# A nanobody against a DUF4333 domain-containing protein

Target, a DUF4333 domain-containing protein from Micrococcaceae, possibly a single domain of it: MQAPITSTILAVAIAAAGGSYVLEDGINKAHLHNLTADVENCRLELTADFGFTGGHRTQAQASAEVAACKVSSGTLLTVRVAPGGYDYSITGTSVDLPGYTATMDTAAGGGIVIAPPAA

Starting nanobody: QVQLQESGGGLVQAGGSLRLTCALSERLTSNQYPGWFRQPPGKEREFVASLSSSGSRAHYTDSVKGRFTISRDNAENTLYLQMNSLKTEDTAVYYCAALRVLSGSGDDLEFYWGQGTQVTVSS

In silico complex, binder last:
């Protein structure tokens, strides 16, 4: 009996399963969990930073804030702030998941989208 | 639901120091972020300082950088604001705050406020 699909993270991983990455082995699943958690935890930190300061940041401010996020070994996070400074996206990559990206975009509702390597 | 209570306000001469304390009714969860705001006389409440969830990174409004330090003690469920080199423009009611960031579509924020403590800086 499958556990119910929780939040956007699980739904995105299932949607990305049209590639083969999710079903390969438990190692890929654990690495994917770590990458998505790194993005989500950093997103929460930025959301708090934006929330305390009136809802917008410059690219430089957001980049410094993302650089300070604690992440799993091998994870790299980057951020792009949309024009106006209110919306942003965080993209994560991991040396343990070559070619994969995990992206959270506030303008798209804040869910994490997993993109497997290009075919 | 976390409740917050400030203490340590009072009257102090310019150049002096004061430490505000905020007692939290429970430990903050990883999606709750502590901070301080203030409301100067006749003005709207304004941001002063905040902490990351780990407490390792702090943000400050420009007018207090280098003079104020936010910190917390998780064992005591206590948030602090150390205020040094106080100026008359620091006179305000100071509020402890916790910001809860709700997951989902990304815009759900909830502020929890203390009752406020008066800080008056005389020249």
């Amino acid at each position: 009996m499958q556990a119910p699909i929780t939040s956007t993270i699980l739904a995105v991983a299932i949607a990305a399963a049209g590639g083969s990455y999710v079903l390969e082995d438990g190692i890929n699943k654990a690495h994917l969990h770590n990458l998505t958690a790194d993005v989500e935890n950093c997103r929460l930190e930025l959301t708090a930073d934006f929330g305390f300061t009136g809802g917008h940041r410059t690219q430089a401010q957001a980049s410094a804030e993302v650089a300070a996020c604690k992440v799993s070994s091998g994870t790299l996070l980057t951020v792009r702030v949309a024009p106006g400074g209110y919306d942003y996206s965080i993209t994560g990559t991991s040396v343990d998941l070559p070619g994969y990206t995990a992206t959270m975009d506030t303008a798209a509702g804040g869910g994490i989208v997993i993109a497997p390597p290009a075919a | 639901q976390v409740q917050l209570q400030e203490s340590g306000g009072g009257l102090v001469q310019a150049g002096g120091s004061l430490r505000l304390t905020c007692a939290l009714s429970e430990r903050l969860t990883s999606n709750q972020y502590p901070g301080w705001f203030r409301q100067p006389p006749g003005k709207e409440r304004e941001f002063v300082a905040s902490l990351s969830s780990s407490g390792s990174r702090a943000h400050y409004t420009d007018s207090v950088k280098g003079r104020f330090t936010i910190s917390r003690d998780n064992a005591e469920n206590t948030l602090y604001l150390q205020m040094n080199s106080l100026k008359t423009e620091d006179t305000a009611v100071y509020y402890c705050a916790a910001l809860r960031v709700l997951s989902g579509s990304g815009d759900d924020l909830e502020f929890y406020w203390g009752q406020g403590t008066q800080v008056t800086v005389s020249s």

The site is mostly helical. The target's Leu44, Thr47, Ala48, Gly51 and Phe52 offer a largely nonpolar surface, with acidic Glu45, Asp49 and Glu65 nearby, along with Arg43, Tyr88 and a glycine-rich loop. Numbering runs sequentially along each chain, not by an antibody scheme.

Every structure and outcome here is a computed prediction, and none is a laboratory measurement. Each round makes one change to the binder's running best, initially the starting nanobody.

## CDR3 and CDR1

Problem: What does serine in place of Leu99, in CDR3, do?

Solution: It is predicted to weaken binding. Leu99 rests against the target's Ala48, Gly51 and Phe52, whereas the serine variant cannot be placed with confidence. A small polar group probably leaves this nonpolar patch poorly covered.

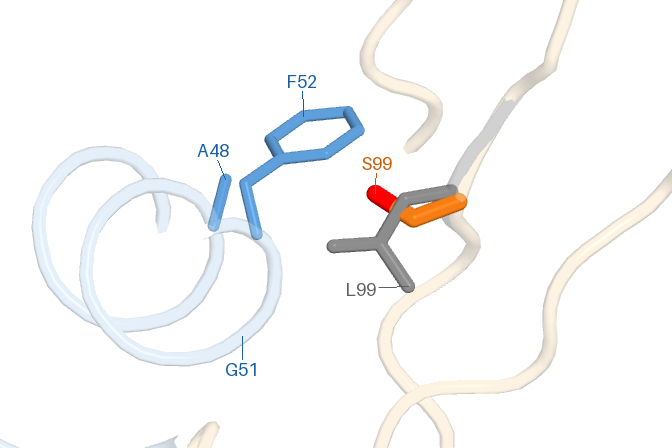
Serine in place of Leu99, overlaid on the earlier pose near the target's Ala48, Gly51 and Phe52, with the old side chain gray, the new one orange and target residues blue. These views use one predicted model apiece and draw its polar contacts as dashes; the description keeps to bonds found in a majority of the models.

Problem: How does threonine in place of Gly35, in CDR1, fare?

Solution: It ranks worse. Gly35 only grazes the target's Phe52, and threonine yields no reliable binding arrangement. Its branched side chain may take up room that the target's ring needs.

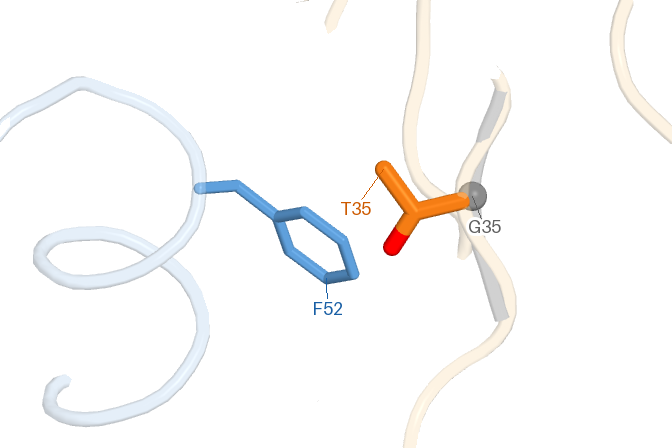
Threonine in place of Gly35, overlaid on the earlier pose near the target's Phe52.

Problem: What follows from histidine in place of Ser105, in CDR3?

Solution: The ranking holds about level. Ser105 has no consistent partner, while histidine touches the target's Gly109 and hydrogen-bonds to its backbone. The binder's Gly104 backbone also bonds to the target's Arg43. These additions bring no clear benefit, so serine stays.

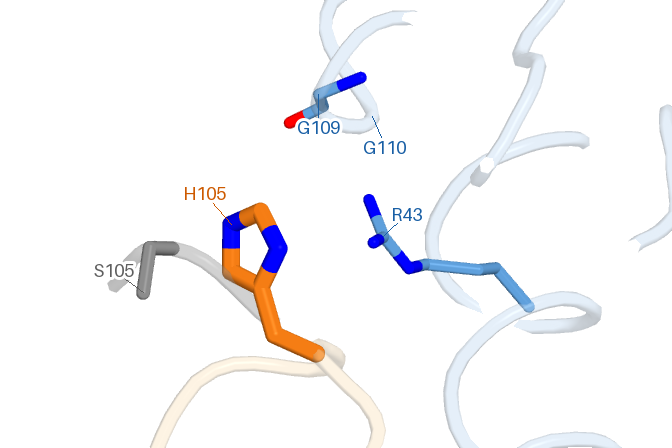
Histidine in place of Ser105 near the target's Arg43, Gly109 and Gly110, with the old binder overlaid on the new pose.

Problem: Does asparagine in place of Gln32, in CDR1, matter?

Solution: The modelled interface deteriorates. Gln32 makes no lasting contact with the target, yet the shorter amide leaves the binder's placement uncertain. The contacts do not explain this.

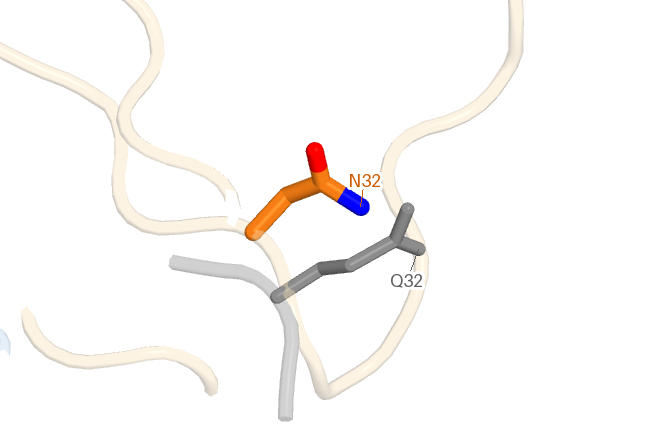
Asparagine in place of Gln32, with no target residue near enough to draw.

Problem: What about histidine in place of Phe111, in CDR3?

Solution: Predicted binding weakens. Phe111 lies against the target's Phe52, and with histidine no dependable pose emerges. A smaller, more polar ring is probably a poorer partner for that hydrophobic side chain.

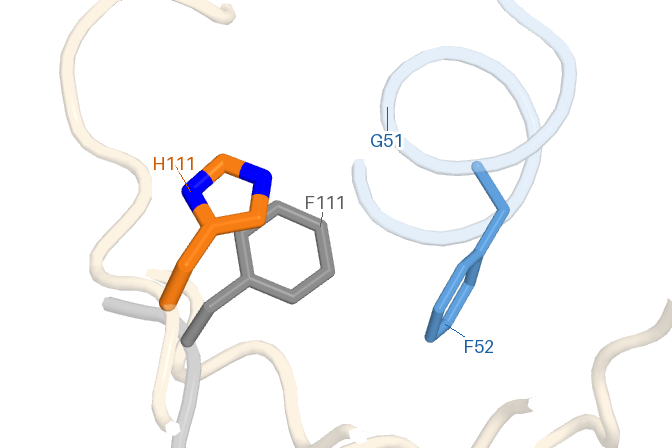
Histidine in place of Phe111, near the target's Gly51 and Phe52.

## CDR2 and the far end of CDR3

Problem: How does tyrosine in place of Ser54, in CDR2, compare?

Solution: The modelled interface is about as good as before. Serine just brushes the target's Glu45 and Lys70, and tyrosine finds no stable contact. The position appears peripheral, and serine stays.

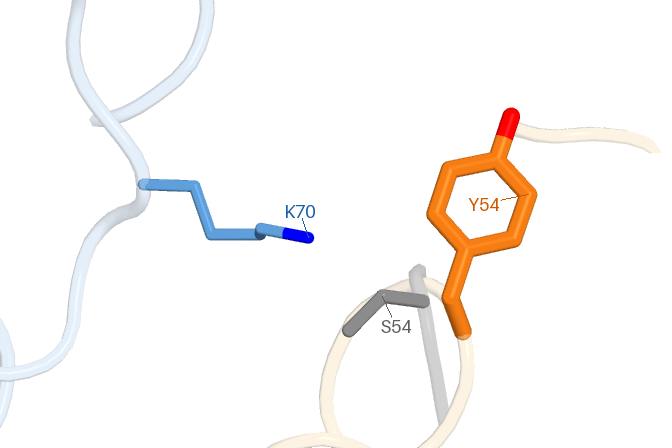
Tyrosine in place of Ser54, near the target's Lys70.

Problem: What does proline in place of Phe111, in CDR3, do?

Solution: This variant ranks worse. The phenyl ring that meets the target's Phe52 is gone, and the model cannot settle on a pose. Proline also constrains the backbone, but the result with histidine suggests that losing the large hydrophobic ring is the shared cost.

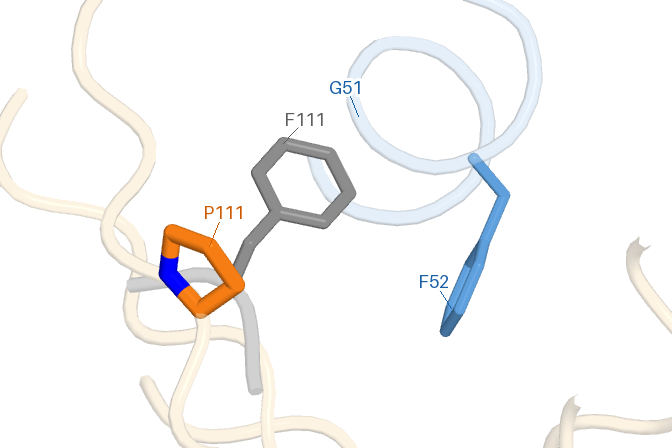
Proline in place of Phe111, near the target's Gly51 and Phe52.

Problem: How does histidine in place of Ser53, in CDR2, fare?

Solution: Predicted binding is essentially unchanged. Serine hydrogen-bonds to the target's Glu45 through both backbone and side chain, while histidine keeps only the backbone bond. The binder's His59 also loses its bond to the target's Glu65. Neither lost bond seems critical, and the starting design remains the running best.

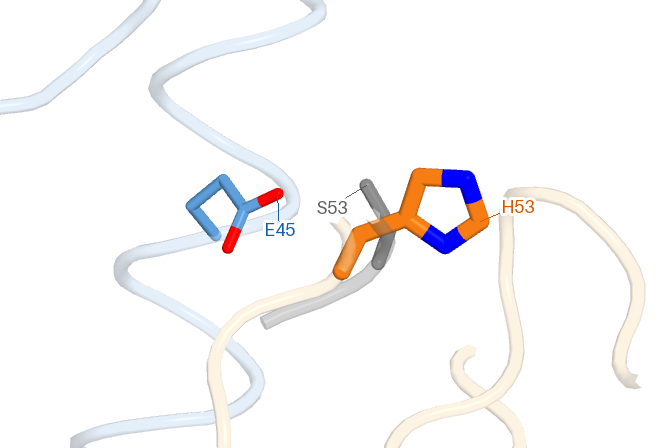
Histidine in place of Ser53, near the target's Glu45.

Problem: What follows from phenylalanine in place of Leu109, in CDR3?

Solution: It is predicted to strengthen binding and joins the running best. Leucine hardly reaches the target's Thr47 and Gly51, whereas phenylalanine settles on Gly51, as the binder's Phe111 now does too. Glycine leaves the helix backbone exposed, which plausibly suits a flat ring. The binder's Gly106 backbone gains hydrogen bonds to the target's Arg43 and Gly109, although His59 loses its bond to the target's Glu65.

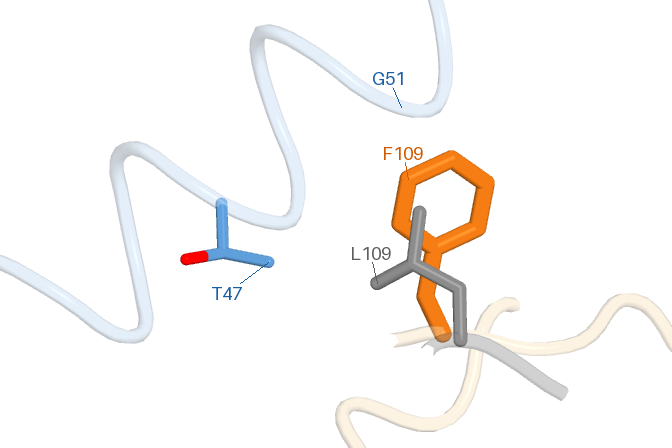
Phenylalanine in place of Leu109, near the target's Thr47 and Gly51.

Problem: What about aspartate in place of Ser50, in CDR2?

Solution: The modelled interface deteriorates. Both residues touch the target's Phe52, but aspartate brings a negative charge close to the target's Asp49, and the binder's His59 stops packing against that residue. Repulsion between the acids is the likely cause.

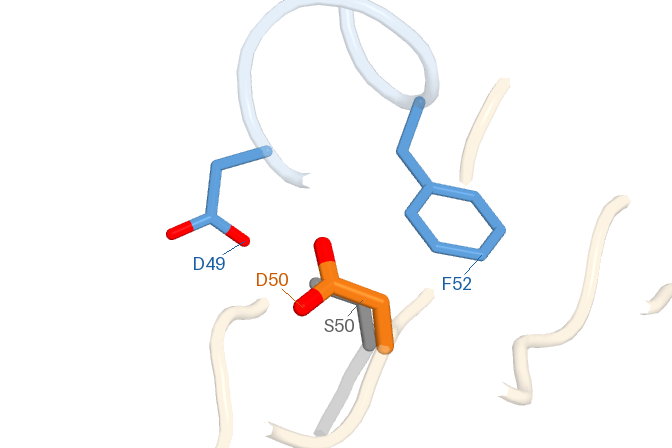
Aspartate in place of Ser50, near the target's Asp49 and Phe52.

## The middle of CDR3 and the acidic patch

Problem: How does leucine in place of Gly106, in CDR3, compare?

Solution: It ranks worse. Leucine leans on the target's Thr47 and Tyr88, but gives up glycine's backbone hydrogen bonds to the target's Arg43 and Gly109. The loop may need glycine's small size or flexibility to sit well.

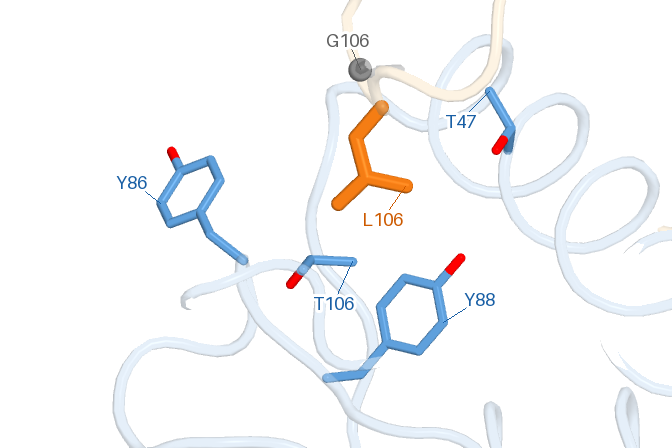
Leucine in place of Gly106 near the target's Thr47, Tyr86, Tyr88 and Thr106, with the old binder overlaid on the new pose.

Problem: What does asparagine in place of His59, in CDR2, do?

Solution: The modelled interface improves, and the change is carried forward. Histidine packs against the target's Asp49 and Glu65 but hydrogen-bonds only to Asp49, while asparagine bonds to both. A compact amide seems to suit these acids. The gain comes even though the binder's Val101 loses contact with the target's Ala48, and Gly106 its bond to the target's Gly109.

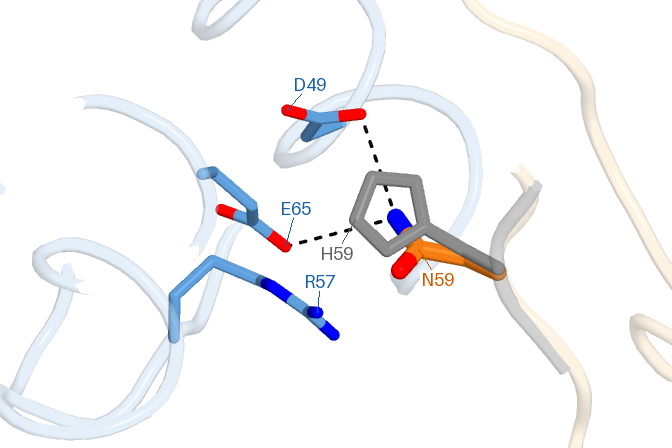
Asparagine in place of His59, near the target's Asp49, Arg57 and Glu65.

Problem: How does leucine in place of Asp107, in CDR3, fare?

Solution: Predicted binding strengthens, giving a new running best. Aspartate forms a salt bridge with the target's Arg43 and touches Thr47, whereas leucine nestles among the target's Thr47, Phe50, Tyr88 and Thr106. The binder's Tyr33 and Val101 gain packing on the target's Leu44 and Ala48, respectively. Burying nonpolar surface apparently outweighs losing the salt bridge, along with the hydrogen bonds from Asn59 to the target's Glu65 and from Gly106 to its Arg43.

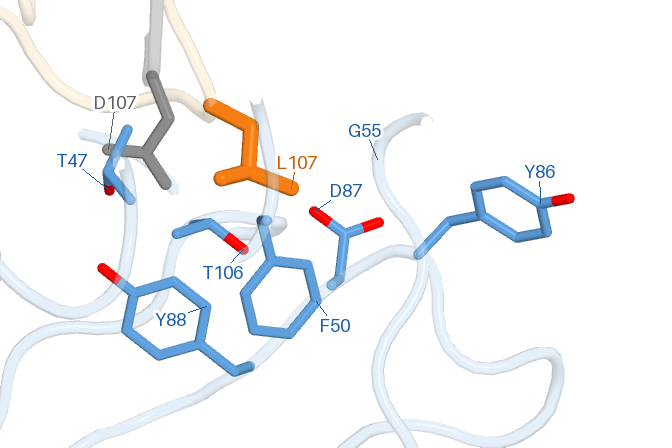
Leucine in place of Asp107, near the target's Thr47, Phe50, Tyr88 and Thr106.

Problem: What follows from tyrosine in place of Asn59, in CDR2?

Solution: The design ranks worse. Tyrosine packs against the target's Asp49 and Glu65 but lacks asparagine's hydrogen bond to Asp49, and the binder's Arg57 loses its salt bridge to that acid. Arg57 now touches the target's Ala68, and Gly106 regains its bond to the target's Gly109, without making up the loss. The bulky ring probably disrupts the polar pairing around Asp49.

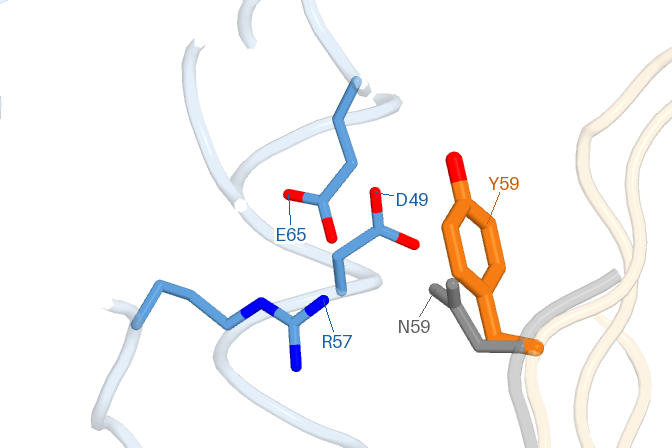
Tyrosine in place of Asn59, near the target's Asp49, Arg57 and Glu65.

## Loops along the target helix

Problem: What about phenylalanine in place of Tyr33, in CDR1?

Solution: The change is predicted to strengthen binding and is kept. Both rings lie against the target's Leu44, Glu45, Ala48 and Phe52, so the contacts alone do not explain the gain. Tyrosine's initial hydrogen bond to the Leu44 backbone is already absent in the running best, so dropping the hydroxyl may spare the cost of burying an unpaired polar group.

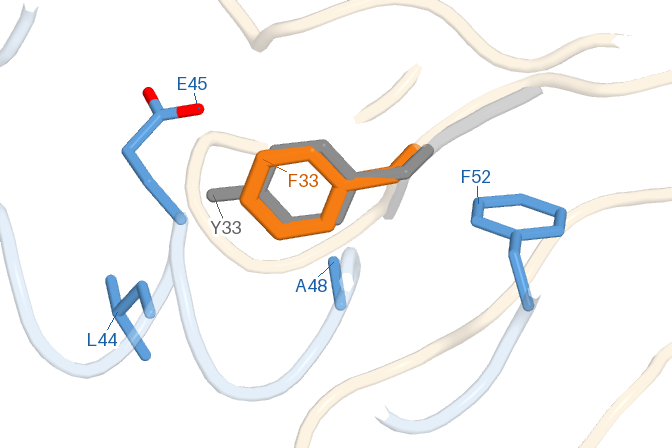
Phenylalanine in place of Tyr33, near the target's Leu44, Glu45, Ala48 and Phe52.

Problem: How does leucine in place of Gly106 fare in the current CDR3?

Solution: It ranks far worse. Glycine now only skims the target's Arg43, Thr47, Thr106, Gly109 and Gly110. Leucine merely grazes the two threonines, and the binder's Leu107 loses its packing on the target's Thr106. With no Gly106 hydrogen bonds to lose this time, an effect on loop shape better fits both results.

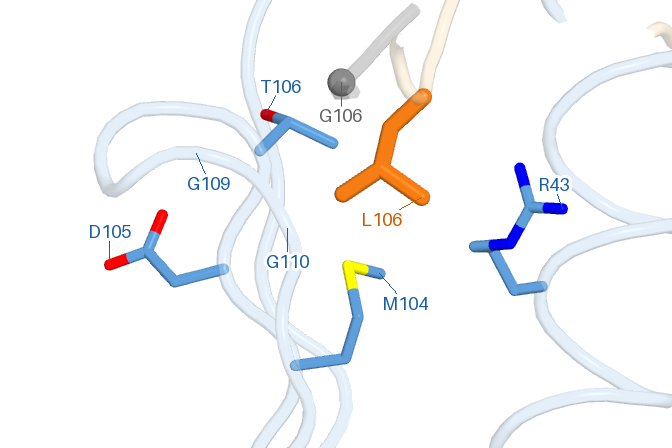
Leucine in place of Gly106, near the target's Arg43, Thr106, Gly109 and Gly110.

## What the target wants from a binder

The best design carries Phe33, Asn59, Leu107 and Phe109. It ranks far better than the start, and its interface is predicted with confidence.

Final nanobody: QVQLQESGGGLVQAGGSLRLTCALSERLTSNQFPGWFRQPPGKEREFVASLSSSGSRANYTDSVKGRFTISRDNAENTLYLQMNSLKTEDTAVYYCAALRVLSGSGLDFEFYWGQGTQVTVSS

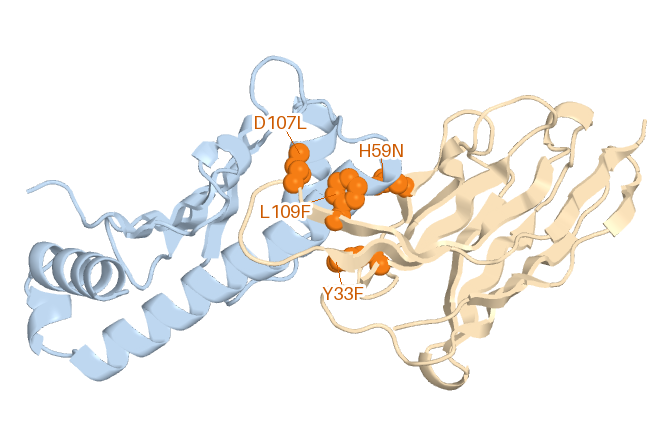
The final complex, with the target pale blue, the binder pale orange and the side chains that differ from the start as orange spheres.

The predictions favor hydrophobic cover for the target's Ala48, Gly51 and Phe52, supplied by the binder's Phe33, Leu99, Phe109 and Phe111. Framework Phe37 and Phe47, and Val101 in CDR3, add to this surface, though none is varied here. At binder position 107, leucine reaching the target's Phe50 and Tyr88 is preferred to a salt-bridging aspartate.

Against the target's acids, the models pair the binder's Arg57 with Glu45 and Asp49, and favor a compact hydrogen-bond donor at position 59. Binder positions 53, 54 and 105 tolerate the substitutions tried, without gain.

The predictions argue against an acid at binder position 50, tyrosine at 59, serine at 99, and histidine or proline at 111. They also favor keeping Gly35, Gly106 and Gln32, even though these touch the target little or not at all.